# Reshaping an antibody Fv against a DUF4258 domain-containing protein

This site on a DUF4258 domain-containing protein poses a mixed chemical problem. Greasy and aromatic strand residues lie beside a lysine and the acidic end of the chain, so a binder must cover nonpolar surface without stranding charges. Nothing here is measured: structures and binding effects are all computational predictions.

Target: MVIMSIILKITKHADDKRRLEGISINQIKTAIKRGSIIKQTDGYLAHYSYIKVAYKKIGKGVYKIKTVFVD

Starting Fv: VH: QVQLVQSGAEVKKPGESVKVSCKASGYTFTSYSLHWVRQAPGQGLEWMGWIFPEFDIKQYNEKFKGRVTITADKSTSTAYMELSSLRSEDTAVYYCARTQRGLKYWGQGTTVTVSS VL: DIQMTQSPSSLSASVGDRVTITCKASQNIDNGAAWYQQKPGKAPKLLISSVNNLQSGVPSRFSGSGSGTDFTLTISSLQPEDFATYFCQQRLIKPGTFGQGTKVEIK

Numbering is sequential along each chain, without an antibody scheme. Binder residues are labelled heavy-chain or light-chain, and the starting Fv serves as the first lead.

## 1. Heavy-chain R101→N

Heavy-chain R101, in CDR-H3, rests against target Y50. With R101→N, the modelled complex seems more loosely bound. No reliable pose emerges, but asparagine may be too short to lie along the tyrosine ring as arginine can.

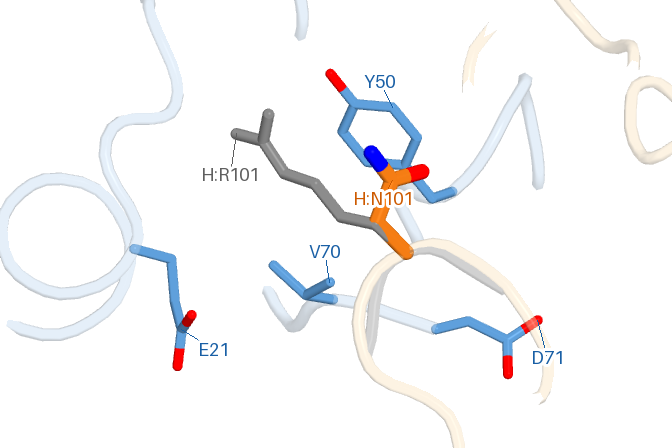
Heavy-chain R101→N on the earlier pose near target E21, Y50, V70 and D71, with the old side chain gray, the new one orange and target residues blue. In every panel, a dashed line is a polar contact in that particular model; the description keeps to bonds found in a majority of the models.

## 2. Heavy-chain Q100→Y

Heavy-chain Q100, also in CDR-H3, has no lasting target contact. Under Q100→Y, the interface is predicted to become stronger, and this candidate becomes the current lead.

The tyrosine hydrogen-bonds to target E21 and packs against V70, while heavy-chain R101 gains a backbone-to-backbone hydrogen bond with target D71. A ring tipped with a hydroxyl probably suits this pairing of greasy and acidic neighbours.

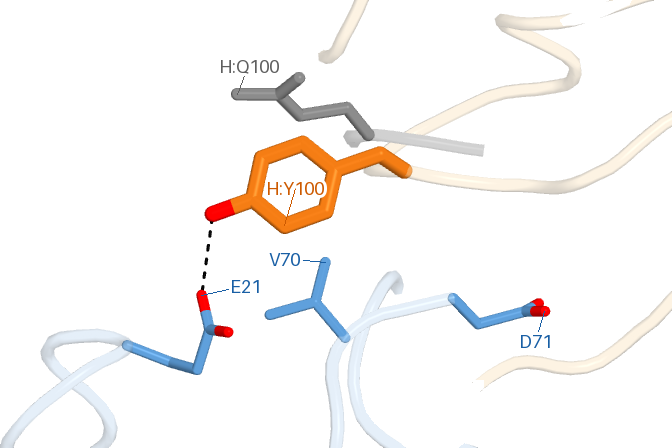
Heavy-chain Q100→Y with target E21, V70 and D71.

## 3. Heavy-chain Q59→I + R101→V

Heavy-chain Q59, in CDR-H2, lies against target I38, while heavy-chain R101 contacts target Y50 and D71. The prediction flags Q59→I + R101→V as a possible affinity loss. The pose is uncertain, and neither change can be blamed alone, although valine, like asparagine, lacks arginine's reach.

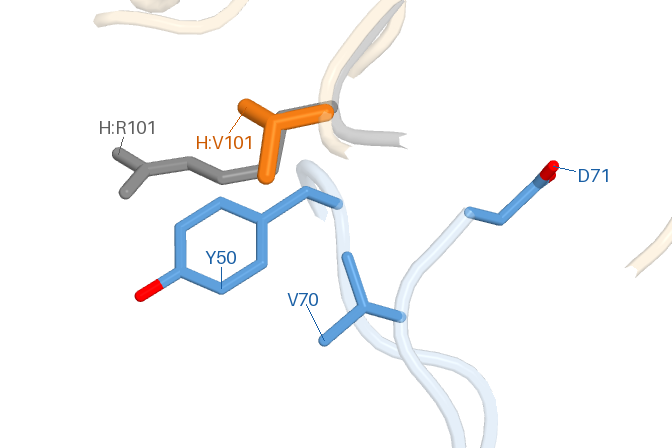
Heavy-chain R101→V with target Y50, V70 and D71.

## 4. Heavy-chain F55→D

Heavy-chain F55, in CDR-H2, only grazes target Q40, A54, K66 and T67. With F55→D, the modelled complex seems far more loosely bound, and it has no dependable pose. Such light contacts hardly explain the drop, though a carboxylate may be costly to shield from water where a ring sat.

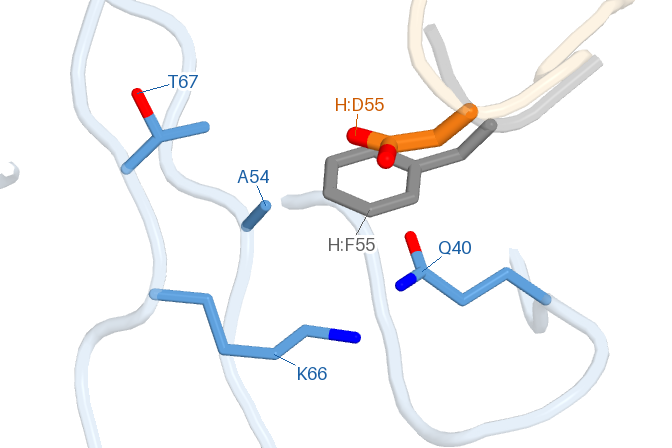
Heavy-chain F55→D on the earlier pose, with target Q40, A54, K66 and T67.

## 5. Heavy-chain G102→K

Heavy-chain G102, in CDR-H3, just brushes target D71. Under G102→K, the interface is expected to become much weaker. The binder cannot be placed with confidence. Despite the nearby acid, there may be no room for lysine, or the loop may need glycine's backbone freedom.

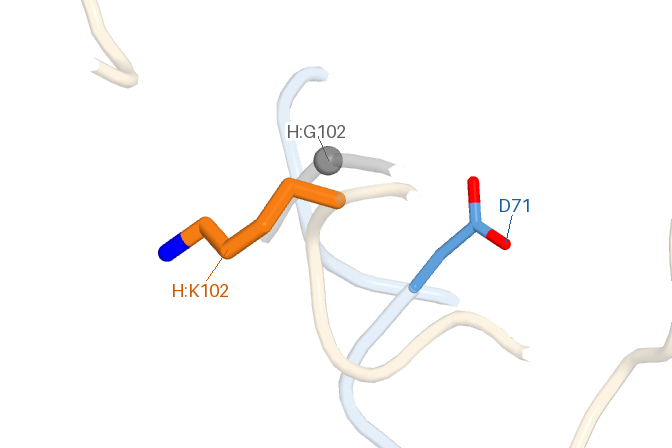
Heavy-chain G102→K on the earlier pose, with target D71.

## 6. Light-chain R91→F

Light-chain R91, in CDR-L3, forms a salt bridge with target D71 and hydrogen-bonds to its backbone. R91→F draws a flag for a possible loss of predicted affinity.

Phenylalanine makes only a backbone hydrogen bond to target H47. Heavy-chain K58 gains a backbone hydrogen bond to target Q40, but light-chain L92 stops packing against target Y48. The likeliest cost is that the terminal aspartate loses a charged partner.

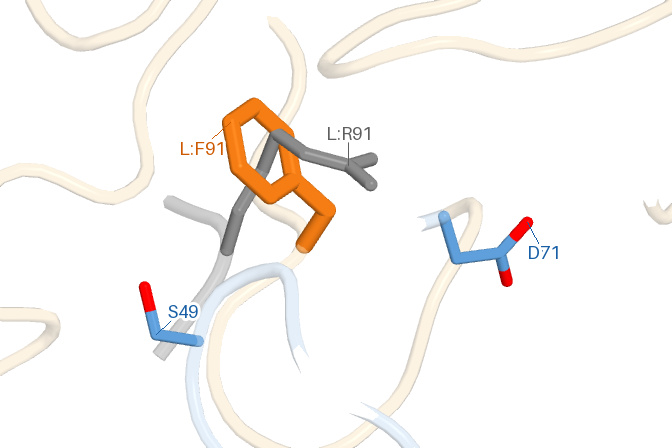
Light-chain R91→F with target S49 and D71.

## 7. Heavy-chain Y32→S

Heavy-chain Y32, in CDR-H1, lightly touches target E21 and V70. With Y32→S, the computed complex seems less tightly held. Serine makes no persistent contact, so the ring may supply useful cover or support the neighbouring loops.

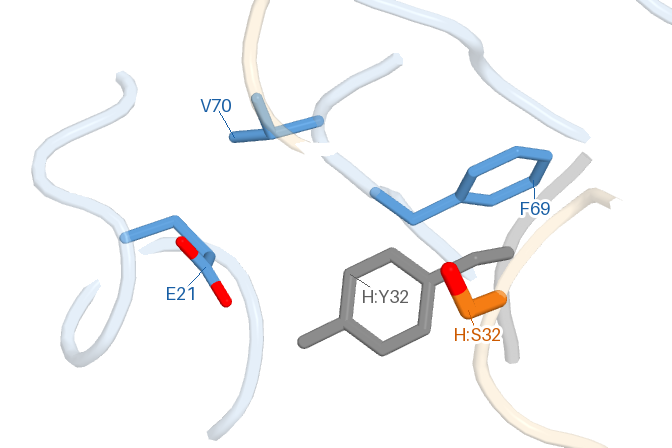
Heavy-chain Y32→S with target E21, F69 and V70.

## 8. Light-chain S50→R + I93→M

Light-chain S50, in CDR-L2, skims target Y50, and light-chain I93, in CDR-L3, skims target S36 and H47. Under S50→R + I93→M, the predicted interface weakens. No trustworthy pose results, so the cause stays unresolved between the two changes.

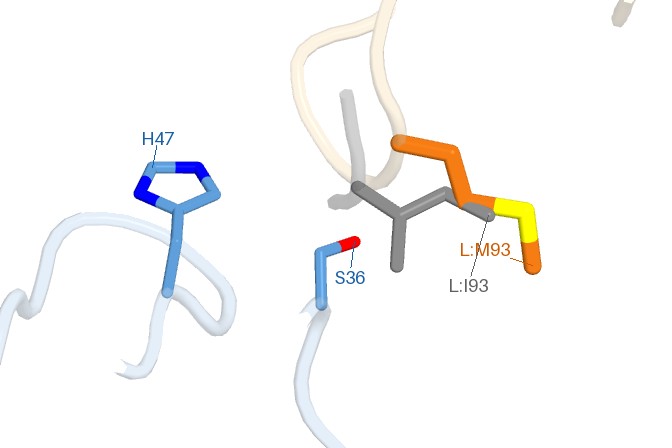
Light-chain I93→M on the earlier pose, with target S36 and H47.

## 9. Light-chain L92→I

Light-chain L92, in CDR-L3, packs against target Y48 and S49 and shares a backbone hydrogen bond with S49. The prediction marks L92→I as probably neutral for affinity, and the current lead stays. Isoleucine merely grazes target H47, and the contacts do not explain why that costs so little.

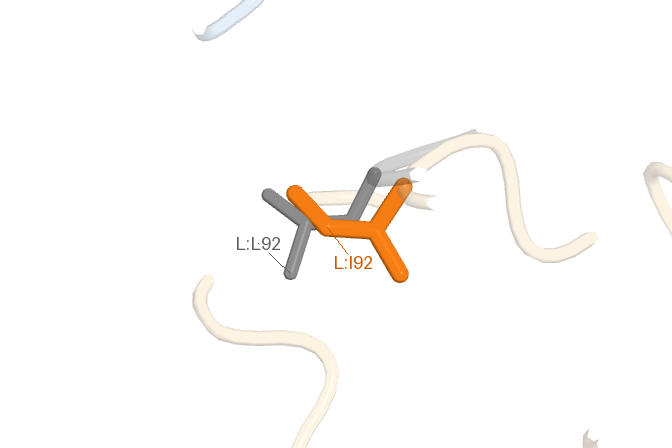
Light-chain L92→I with the old binder laid onto the new pose and no target residue close enough to draw.

## 10. Light-chain I93→Y

Light-chain I93 has only glancing contact with target S36 and H47. With I93→Y, the modelled complex seems about as tightly bound, and the change is set aside. Tyrosine only brushes S36, suggesting an edge position where a ring finds little to cover.

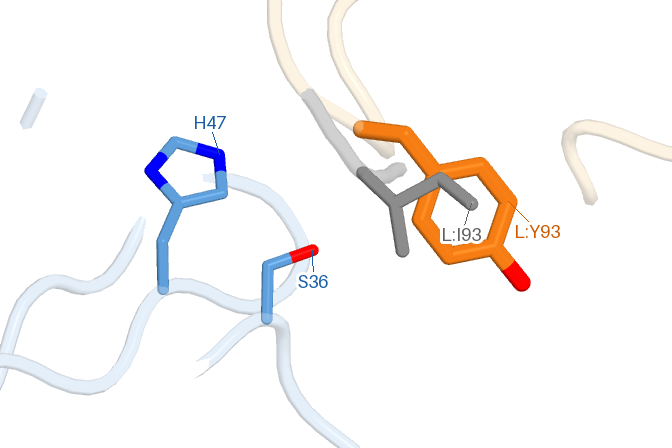
Light-chain I93→Y with target S36 and H47.

## 11. Heavy-chain T99→R + light-chain I93→E

Heavy-chain T99, in CDR-H3, packs against and hydrogen-bonds to target D71, while light-chain I93 grazes target S36 and H47. Under T99→R + I93→E, the interface is predicted to become far weaker, with no settled pose. Arginine may crowd the aspartate, but the added glutamate could also contribute.

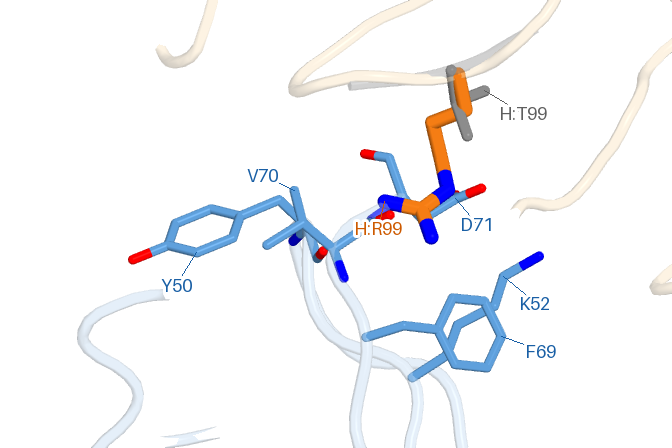
Heavy-chain T99→R on the earlier pose, with target Y50, K52, F69, V70 and D71.

## 12. Heavy-chain T99→N

Here heavy-chain T99, with its hydrogen bond and packing to target D71, changes alone. The computed flag on T99→N is a possible affinity loss. The pose is unreliable. Asparagine can also donate hydrogen bonds, so threonine's compact shape and hydroxyl placement probably matter.

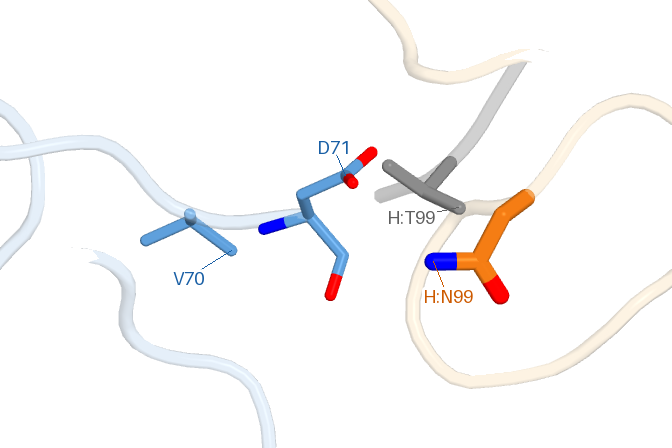
Heavy-chain T99→N with target V70 and D71.

## 13. Heavy-chain S33→F

Heavy-chain S33, in CDR-H1, hydrogen-bonds to target K52 and D71. With S33→F, the modelled complex seems far more tightly bound, making this the current lead.

The ring packs against target K52, F69, V70 and D71. Heavy-chain F55 now also meets target F69, while heavy-chain I57 loses its packing on target Q40 and L45. Filling this space with nonpolar surface apparently outweighs serine's hydrogen bonds, which water can readily replace in an unbound protein.

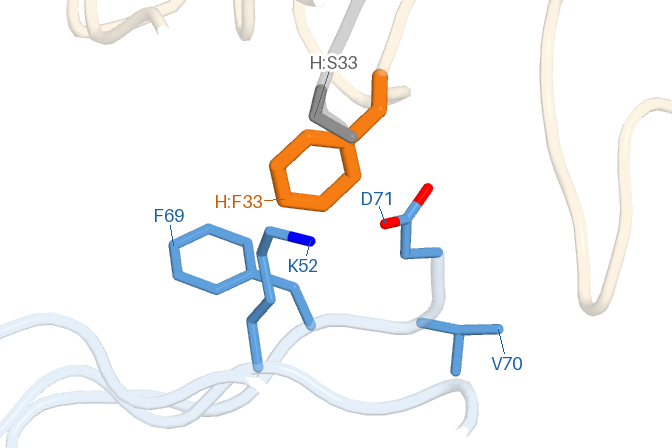
Heavy-chain S33→F with target K52, F69, V70 and D71.

## 14. Heavy-chain F33→Y + T99→N

Heavy-chain F33 sits against target K52, F69, V70 and D71, and heavy-chain T99 also holds target D71. Under F33→Y + T99→N, the predicted interface becomes much weaker and lacks a credible pose. T99→N was already unfavorable alone. The extra hydroxyl may add crowding, but its effect is not isolated.

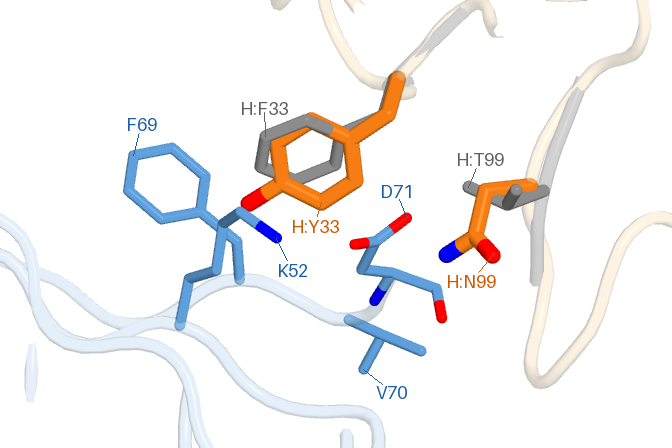
Heavy-chain F33→Y + T99→N on the earlier pose, with target K52, F69, V70 and D71.

## 15. Light-chain K94→R

Light-chain K94, in CDR-L3, packs against target H47 and forms a salt bridge with D71, but lies near the like charge of target K52. K94→R is flagged as making little difference to predicted affinity and is not kept. Arginine instead packs against target S36 and makes a backbone hydrogen bond to it. Losing the salt bridge may roughly balance the new contacts and the relief from repulsion.

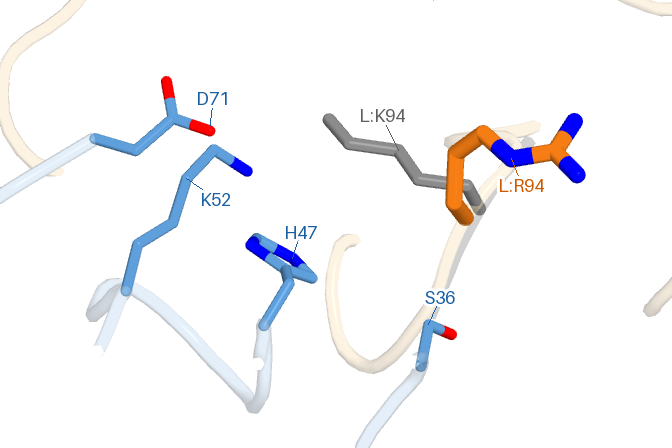
Light-chain K94→R with target S36, H47, K52 and D71.

## 16. Heavy-chain F55→Y + light-chain K94→H

Heavy-chain F55 packs against target F69, and light-chain K94 still sits among target H47, K52 and D71. With F55→Y + K94→H, the computed complex seems more tightly bound, and both changes enter the current lead.

Tyrosine keeps the F69 contact. Histidine gives up the salt bridge, but packs against target H47, hydrogen-bonds to K52 and makes a backbone hydrogen bond to S36. A largely neutral ring plausibly turns repulsion into attraction, though neither change is tested alone.

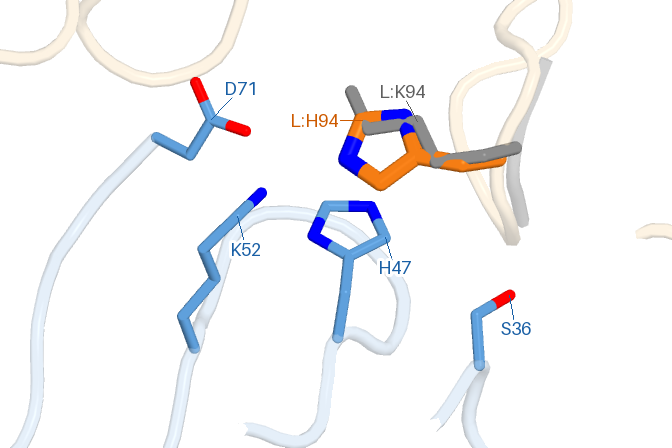
Light-chain K94→H with target S36, H47, K52 and D71.

## 17. Heavy-chain D56→G

Heavy-chain D56, in CDR-H2, makes no sustained contact with the target. Under D56→G, the predicted interface is neither stronger nor weaker, so aspartate stays. Glycine makes no steady contact either, consistent with a position outside the binding surface.

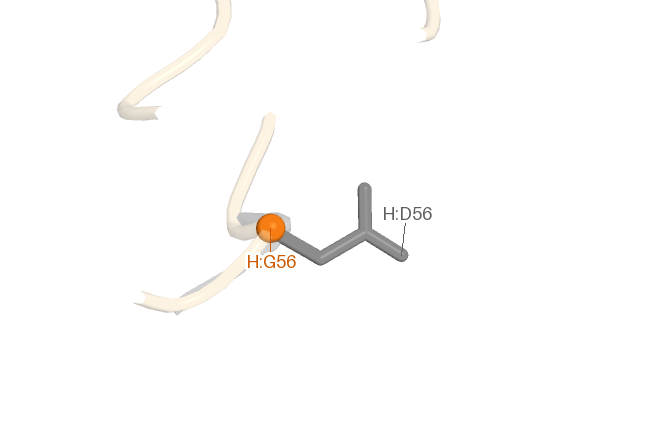
Heavy-chain D56→G, with no target residue near enough to draw.

## 18. Heavy-chain I57→L + K104→R

Heavy-chain I57, in CDR-H2, grazes target Q40 and L45, while heavy-chain K104, in CDR-H3, has no regular target contact. The prediction flags I57→L + K104→R as likely neutral for affinity, and the current lead stands. Leucine packs against target F69, arginine stays unengaged, and light-chain D30 gains a salt bridge with target R34. Why these additions bring no clear benefit is not evident.

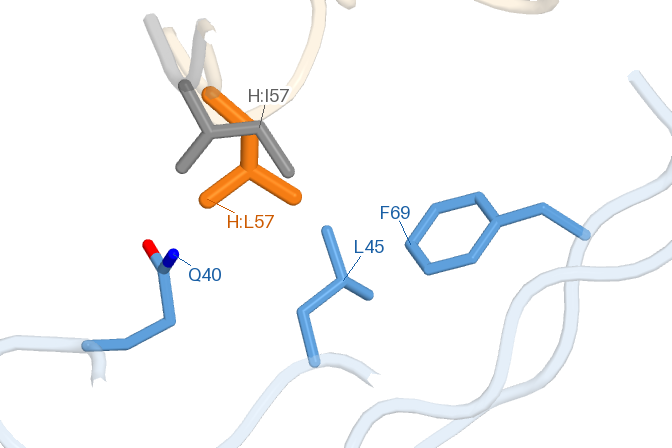
Heavy-chain I57→L with target Q40, L45 and F69.

## The resulting design

Candidate 16 is the best overall, carrying heavy-chain S33→F + F55→Y + Q100→Y and light-chain K94→H. It is predicted to bind far better than the starting Fv, with a confidently modelled interface.

Final Fv: VH: QVQLVQSGAEVKKPGESVKVSCKASGYTFTSYFLHWVRQAPGQGLEWMGWIFPEYDIKQYNEKFKGRVTITADKSTSTAYMELSSLRSEDTAVYYCARTYRGLKYWGQGTTVTVSS VL: DIQMTQSPSSLSASVGDRVTITCKASQNIDNGAAWYQQKPGKAPKLLISSVNNLQSGVPSRFSGSGSGTDFTLTISSLQPEDFATYFCQQRLIHPGTFGQGTKVEIK

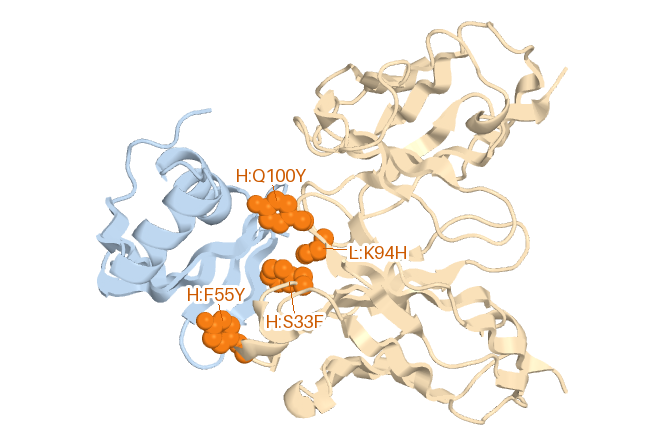
The whole final complex, with the target pale blue, the binder pale orange and side chains that differ from the start as orange spheres.

## What this target wants

The predictions favor aromatic cover over target F69, V70 and the stem of K52. Phenylalanine at heavy-chain 33 is central, flanked by heavy-chain W50, F52 and Y55, while heavy-chain Y100 covers target V70 and hydrogen-bonds to E21.

They also favor closely fitted polar partners for target D71: heavy-chain H35, T99 and the R101 backbone, plus the charge of light-chain R91. Light-chain CDR-L3 follows target H47 to S49, and a neutral hydrogen-bonding residue such as light-chain H94 appears to suit target K52.

The models argue against lysine at heavy-chain 102, aspartate at heavy-chain 55, shortening heavy-chain Y32 or R101, replacing heavy-chain T99, and removing the charge of light-chain R91. Even beside an acidic target residue, an added positive charge is no guarantee of better predicted binding.